Biochemist: The target is the protein component of ribonuclease P from Clostridia, with this sequence: MRCNLLSDNNRIRKNTDFKRAYQYGNLFFSHYFVLHSLKRDDQKSTRLGIVPSRKIKKAVLRNRLKRRIREIFKQYSKHIKKSYDLVLNTRNDAINASFEDLKKDFEHLIKKSQLEIEPGSDDQVVGS

The starting minibinder is: SERRRFRRIRRRIERRLRRRYPELSDEDFERLLFRQLEFLIVLVIQFDGDLDEAEAEAEESEDFFAEGVSQDTGYSEAAFDEALAEFEDELA

Predicted starting complex, target first:
């Protein structure tokens, strides 16, 4: 079994797909991020595109930030609804955030944007 | 203040879009304006508060948003109003 699903199949790669998210997506803010969330009409996995702040100039810093955010997404992806394109613009100060602060902020943003899969509501009805 | 500068930029954008796309219905114009303002907000954040760079880059995207506006079925004015209020509070 392949264990690298999130690294290959869960990235927005085409510039036109970023633009569609900006054009048609819904906008949400968090402390470190701005999210555009666009629902697709397929049954495929949710994809993530990351756009670091233009003020983060050094490529090594931009790439490090992207890797940290992709890891957070990978860890949380099973709690996120399928069939979305997510474009995540970072604020400048995200480069200085701890991994835990980025993770908490990302999870808050997913909840705020109603992208989180709701746990077991059917279980509450049945579980007498 | 930065809030006053932002409001001035908003008015400039509105006047420019009305001039450039005079044939849009009132509904499509409103959608175009709000999508362009949403994108401006994103760019202000991308440029760490530099309103001049953000406005310049946002202007380059106006044709893209205008071309897609009639197909924009998912827009929420309430979500935009909340985002705008939150952003303007960040401007001092």
């Amino acid at each position: 079994m392949r264990c690298n699903l999130l690294s290959d199949n869960n990235r927005i790669r085409k510039n036109t797909d970023f633009k569609r998210a900006y054009q048609y997506g819904n906008l949400f803010f968090s402390h470190y991020f701005v999210l555009h969330s666009l629902k697709r009409d397929d049954q495929k996995s949710t994809r993530l595109g990351i756009v670091p702040s233009r003020k983060i100039k050094k490529a090594v810093l931009r790439n490090r930030l992207k890797r940290r955010i992709r890891e957070i997404f990978k860890q949380y992806s099973k709690h996120i609804k399928k069939s979305y394109d997510l474009v995540l613009n970072t604020r400048n100060d995200a480069i200085n955030a701890s991994f835990e602060d980025l993770k908490k902020d990302f999870e808050h943003l997913i909840k705020k944007s109603q992208l989180e899969i709701e746990p077991g509501s059917d279980d509450q009805v049945v579980g007498s | 203040s930065e809030r006053r500068r932002f409001r001035r930029i908003r008015r400039r954008i509105e006047r420019r879009l009305r001039r450039r796309y005079p044939e849009l219905s009132d509904e499509d114009f409103e959608r175009l304006l709000f999508r362009q303002l949403e994108f401006l907000i994103v760019l202000v954040i991308q440029f760490d508060g530099d309103l001049d760079e953000a406005e310049a880059e946002a202007e380059e995207s106006e044709d893209f948003f205008a071309e897609g506006v009639s197909q924009d079925t998912g827009y929420s004015e309430a979500a935009f109003d909340e985002a705008l209020a939150e952003f303007e509070d960040e401007l001092a």

Structural biologist: All the structures and binding changes here come from a model's assessment of each variant's interface, so they are computed rather than measured.

Biochemist: What does F65W do to the starting design? The binder's Phe65, in helix 3, packs against the target's Gln23.

Structural biologist: Predicted binding is much weaker, and the model cannot place the binder reliably. Tryptophan's larger ring may not fit where phenylalanine does. The starting design remains our reference, the best so far.

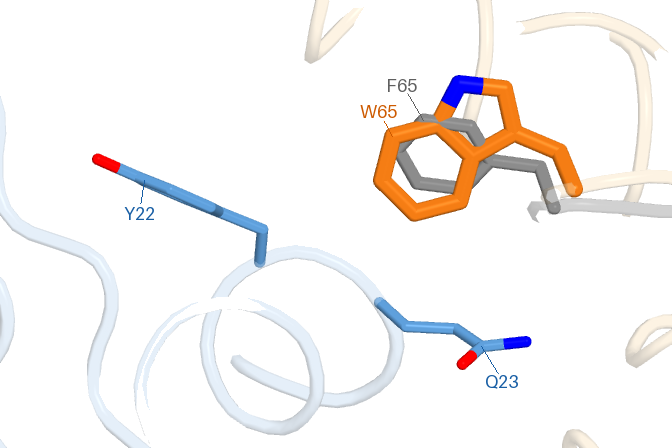
F65W beside the target's Tyr22 and Gln23, with the old side chain gray, the new one orange and target residues blue. Only one of the repeated predictions is pictured each time, with dashes for its possible hydrogen bonds; the text goes by what most predictions agree on, which may be fewer bonds.

Biochemist: How about E38D, in helix 2? Glu38 lies against the target's Leu27.

Structural biologist: It is predicted to be tolerated, with no real change, so the reference stays. Asp38 still touches Leu27 and adds packing and a hydrogen bond with the target's His36, while the binder's Ala83 loses the target's Phe29. Those changes may offset each other.

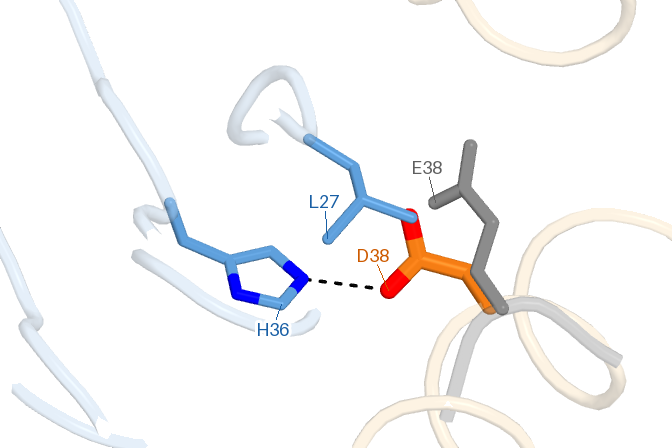
E38D with the target's Leu27 and His36.

Biochemist: Next door, Phe39 packs against the target's Tyr22. What comes of F39Y?

Structural biologist: Predicted binding is stronger, and this becomes the reference. Tyr39 touches the same Tyr22. Its hydroxyl might suit a partly exposed spot, but no new contact explains the gain.

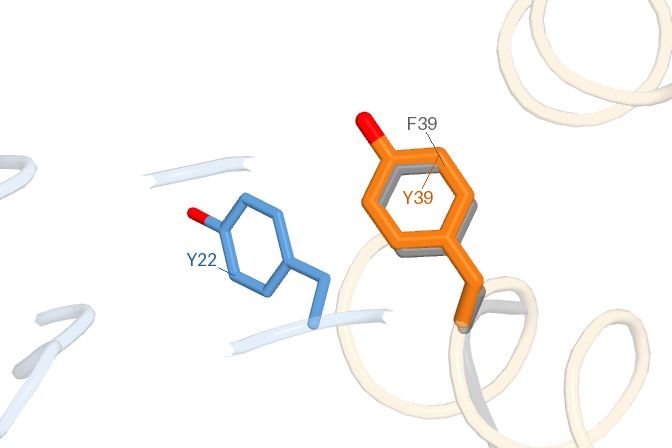
F39Y with the target's Tyr22.

Biochemist: And I45L? Ile45, also in helix 2, meets the target's Phe29, Val34 and Arg91.

Structural biologist: That swap is predicted to be damaging and is dropped. Leu45 keeps Val34 and Arg91 but loses Phe29, and the binder's Gln46 comes away from the target's Asn89. Leucine branches farther from the backbone, which probably fits less well among these particular neighbours.

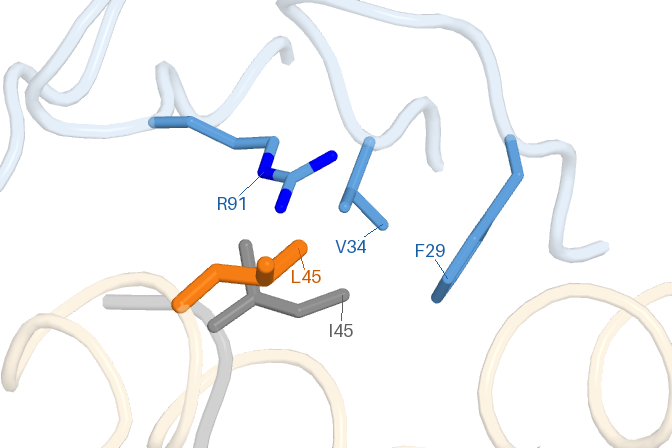
I45L with the target's Phe29, Val34 and Arg91.

Biochemist: Take Y21R+Q46L. Tyr21 is in a loop, without steady target contact. Gln46, in helix 2, packs on the target's Asn89 and hydrogen-bonds with its Pro52, Ser53 and Arg54.

Structural biologist: Predicted binding is far weaker, with no dependable arrangement of the two chains. Losing the glutamine amide is the natural suspect, but this design cannot separate the swaps.

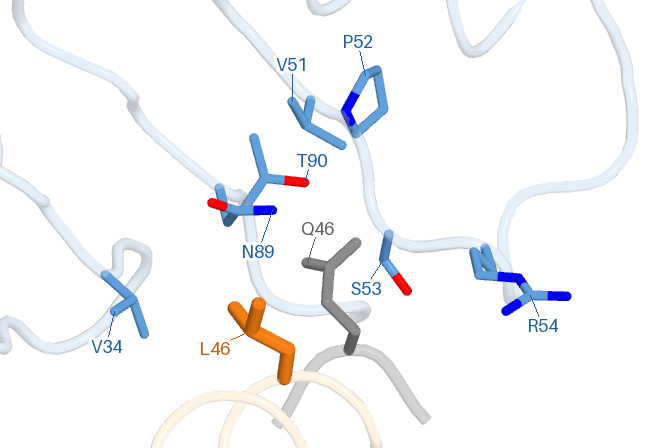
Q46L near the target's Pro52, Ser53, Arg54 and Asn89.

Biochemist: What about F65P? In the current reference, Phe65 touches the target's Tyr22 as well as Gln23.

Structural biologist: It is predicted to be severely damaging, and the binder's placement becomes uncertain. Proline removes the aromatic ring and may distort helix 3. Taken with the tryptophan result, this suggests a site particular about size and shape.

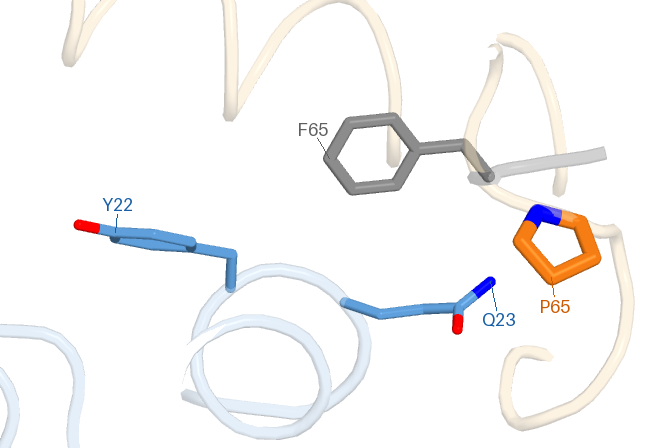
F65P laid onto the earlier design's pose, with the target's Tyr22 and Gln23.

Biochemist: How does F64S+F80E fare? Phe64, in helix 3, rests on the target's Lys19 and Gln23. Phe80, in helix 4, has no consistent target contact.

Structural biologist: Predicted binding is much weaker, and no convincing complex emerges. Serine cannot cover the hydrocarbon parts of those target side chains as a ring does, while a charge at 80 could unsettle the binder's own packing. Either could be responsible.

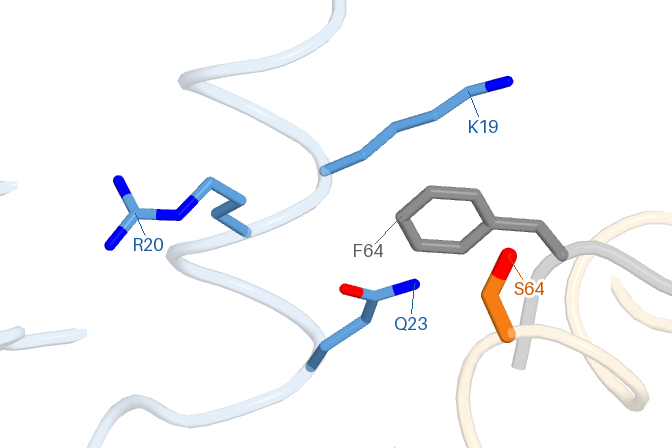
F64S with the target's Lys19, Arg20 and Gln23.

Biochemist: What about Q46L alone, at the residue that engages the target's Asn89 and Pro52 to Arg54 loop?

Structural biologist: By itself it is predicted to be highly damaging, again without a trustworthy pose, so it is enough to account for the result with Y21R. Leucine's side chain cannot hydrogen-bond, and this loop probably needs a polar partner.

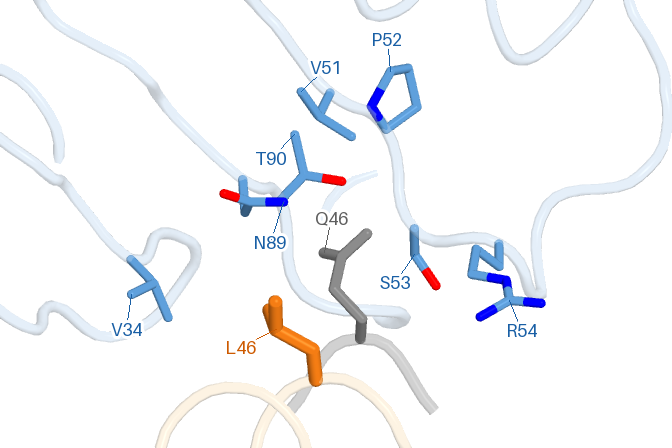
Q46L with the target's Pro52, Ser53, Arg54 and Asn89.

Biochemist: Asp26, in helix 2, makes no lasting contact with the target. What does D26P do?

Structural biologist: Predicted binding is essentially unchanged, and the swap is not kept. Pro26 also stays clear of the target. It sits near the start of the helix, where proline is often easily accommodated.

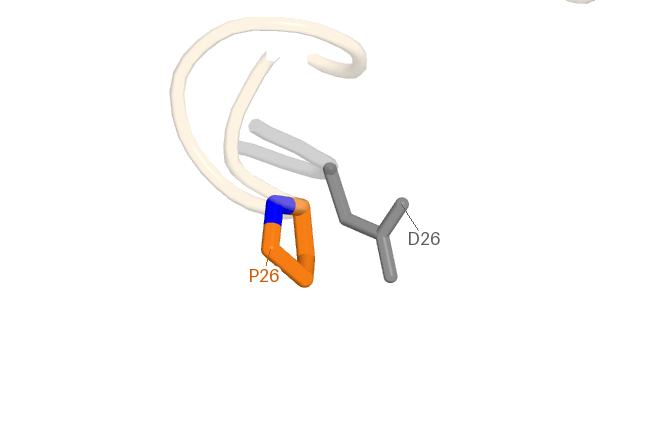
D26P, with no target residue close enough to draw.

Biochemist: Now E38A+I41A, both in helix 2. Glu38 contacts the target's Leu27, and Ile41 its Phe29.

Structural biologist: Predicted binding is weaker. Ala38 only grazes Leu27 and His36, and Ala41 hardly reaches Phe29. The binder's Phe64 gains a backbone hydrogen bond to the target's Gln23, but Gln46 loses its packing on the target's Asn89, and Glu57 its salt bridge to the target's Arg54. The alanines probably leave the target's strands poorly covered, though I cannot divide the effect between them.

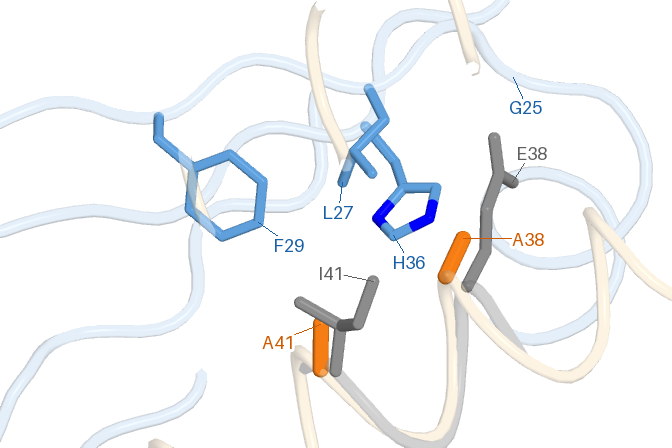
E38A+I41A with the target's Leu27, Phe29 and His36.

Biochemist: In helix 4, Ala83 packs on the target's Leu27, and Glu90 forms a salt bridge with its Arg91. What happens with A83L+E90L?

Structural biologist: The pair is predicted to be very damaging, leaving the binding position unresolved. Leu83 may crowd a close contact, and Leu90 cannot pair with arginine's charge. Neither swap is isolated here.

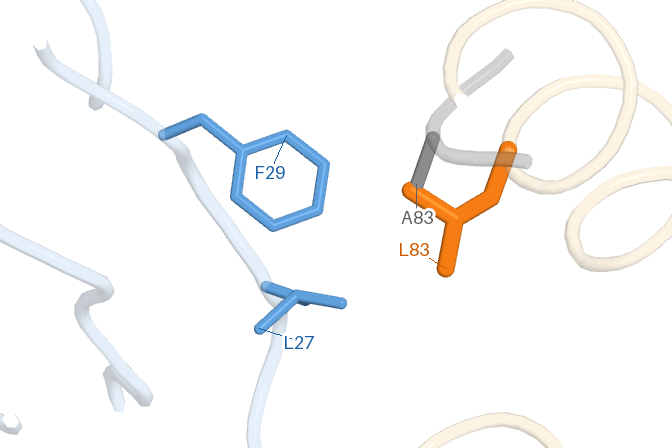
A83L with the target's Leu27 and Phe29.

Biochemist: And E88D? Glu88 is in the same helix, with no regular partner on the target.

Structural biologist: Predicted binding is weaker. Asp88 has no partner either, yet the binder's Arg35 loses its hydrogen bond to the target's Tyr24, Phe65 leaves the target's Tyr22, and Phe87 leaves its Phe29. Aspartate favors helices less than glutamate, so the effect may be indirect.

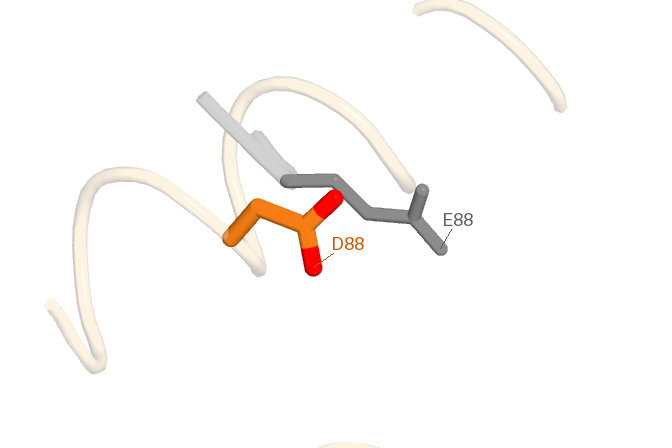
E88D, with no target residue within drawing range.

Biochemist: Arg35, in helix 2, hydrogen-bonds to the backbone of the target's Gln23, Tyr24 and Gly25, and packs against Gln23 and Tyr24. What of R35A?

Structural biologist: Predicted binding is far weaker, and the model finds no firm placement. Arginine probably caps the carbonyls exposed at the end of that target helix. Alanine has neither the reach nor the side-chain donors.

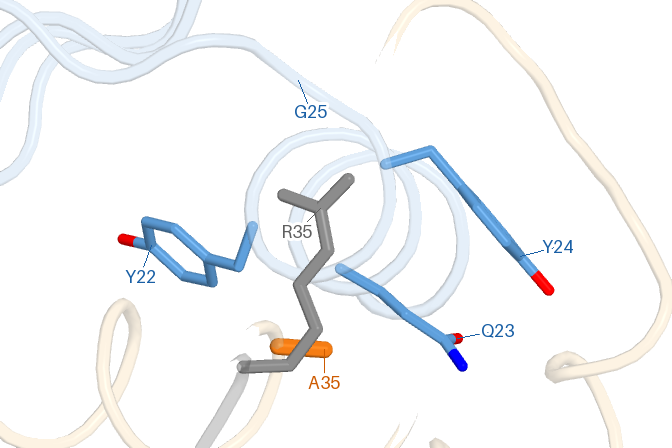
R35A with the target's Tyr22, Gln23, Tyr24 and Gly25.

Biochemist: Does Q46V behave differently from leucine at the contact with the target's Asn89 and Pro52 to Arg54 loop?

Structural biologist: It too is predicted to be severely damaging, with no reliable complex. Two differently sized hydrophobic residues give the same result, which points to a need for glutamine's polar tip, and perhaps its length.

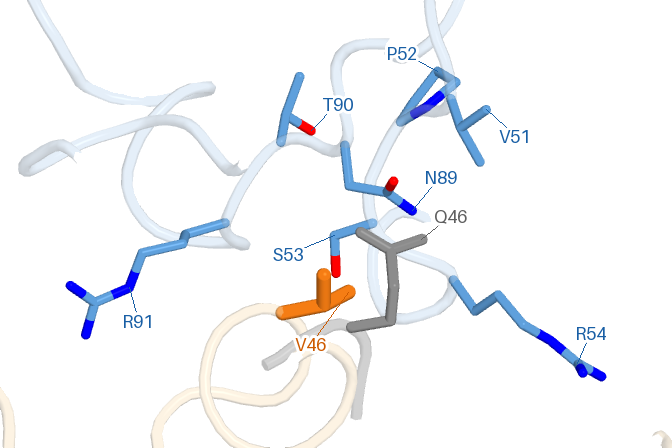
Q46V with the target's Pro52, Ser53, Arg54 and Asn89.

Biochemist: Consider D48W+G68L. Asp48, in a loop, touches the target's Lys55 and Asn92. Gly68, in helix 3, makes a backbone hydrogen bond to its Tyr24.

Structural biologist: Predicted binding is much weaker, and the pose is doubtful. Tryptophan removes a negative charge beside a basic loop, and leucine adds bulk where glycine may let Tyr24 come close. I cannot tell which matters more.

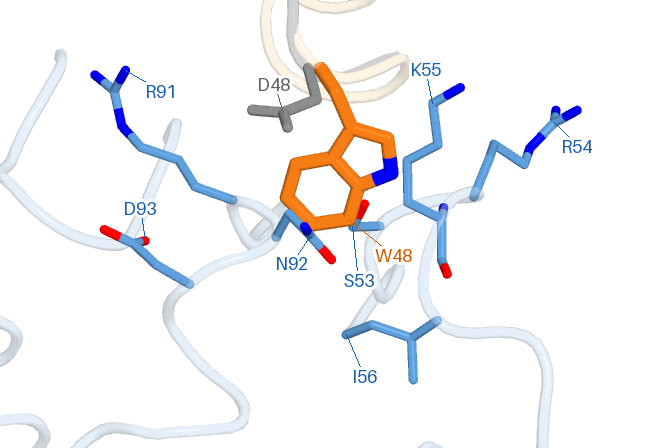
D48W laid onto the earlier design's pose, near the target's Arg54, Lys55 and Asn92.

Biochemist: What about V42L+I45L, in helix 2? Val42 touches the target's Asn89, and Ile45 its Phe29, Val34 and Arg91.

Structural biologist: This pair is predicted to be advantageous and joins F39Y in the new reference. Leu42 reaches the target's Tyr22, Val34 and His36 as well as Asn89, and Leu45 now retains all of isoleucine's partners.

Nearby, the binder's Ile41 shifts from the target's Phe29 to Leu27, and Tyr39 leaves Tyr22. The binder's Asp48 and Phe64 gain hydrogen bonds to Asn92 and Gln23 respectively, while Gln46 loses its backbone bond to Arg54.

Since I45L alone gives weaker predicted binding, Leu42 probably helps by filling space that valine leaves. Without V42L alone, I cannot say whether it needs Leu45.

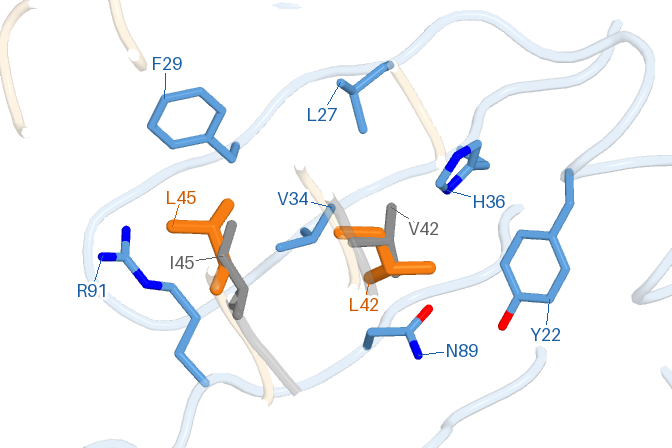
V42L+I45L with the target's Tyr22, Phe29, Val34, His36, Asn89 and Arg91.

Biochemist: And S61E? Ser61, in helix 3, has no steady contact with the target.

Structural biologist: Predicted binding is stronger, so this becomes the reference. Glu61 makes no steady contact either. The binder's Gln46 gains a backbone hydrogen bond to the target's Ser53, while Ile41 loses the target's Leu27. Glutamate may stabilize the helix or complement this basic target from a distance, but the contacts don't settle it.

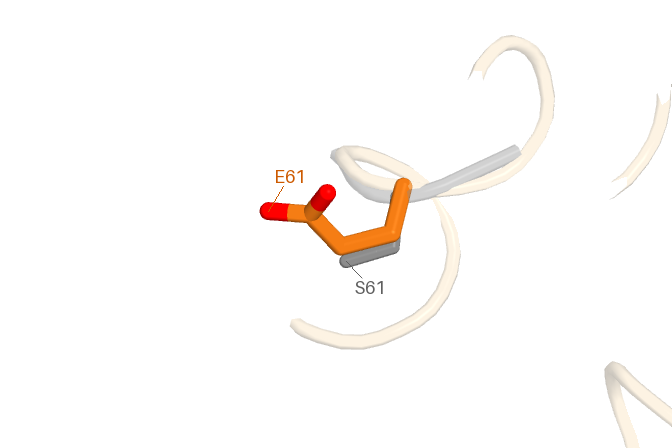
S61E, with no target residue near enough to show.

Biochemist: Which design is best overall?

Structural biologist: That one, carrying F39Y+V42L+I45L+S61E. Its predicted binding is far stronger than the starting design's, and its interface is modelled with confidence. Its sequence is: SERRRFRRIRRRIERRLRRRYPELSDEDFERLLFRQLEYLILLVLQFDGDLDEAEAEAEEEEDFFAEGVSQDTGYSEAAFDEALAEFEDELA

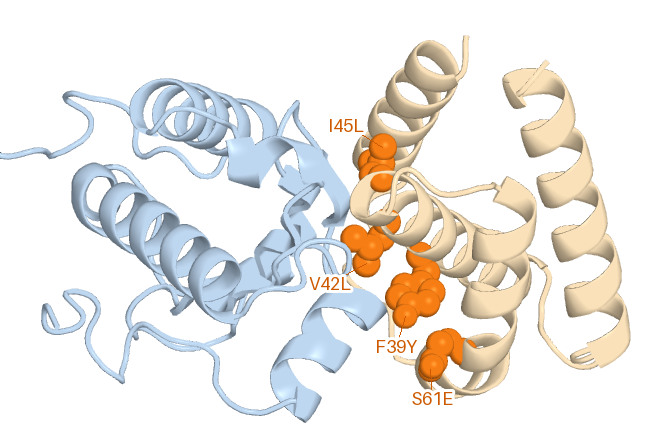
The final complex, with the target pale blue, the binder pale orange and side chains that differ from the start as orange spheres.

Biochemist: So what does this target want from a binder?

Structural biologist: The predictions favor hydrophobic packing flanked by polar anchors. In binder helix 2, Leu42 and Leu45 together cover the target's Tyr22, Phe29, Val34 and His36. Arg35 supplies donors to the target's backbone from Gln23 to Gly25, and Gln46 puts a polar side chain beside its Ser53 and Asn89. In helix 3, phenylalanine suits position 65, against the target's Gln23.

The final model also has the binder's Phe64 against Lys19 and Gln23, Gly68 beside Tyr24, and Phe87 on Phe29. Binder acids Glu57, Glu86 and Glu90 pair with the target's Arg54, Lys112 and Arg91, respectively. Evidence for these positions comes only from contacts or paired swaps. Tyr39 and Glu61 are favored too, for less clear reasons.

The predictions argue against alanine at 35, hydrophobic residues at 46, tryptophan or proline at 65, trimming 38 and 41 together, and Leu45 while 42 is still valine. They also caution against treating positions off the interface as free, since even shortening Glu88 to aspartate is predicted to be damaging.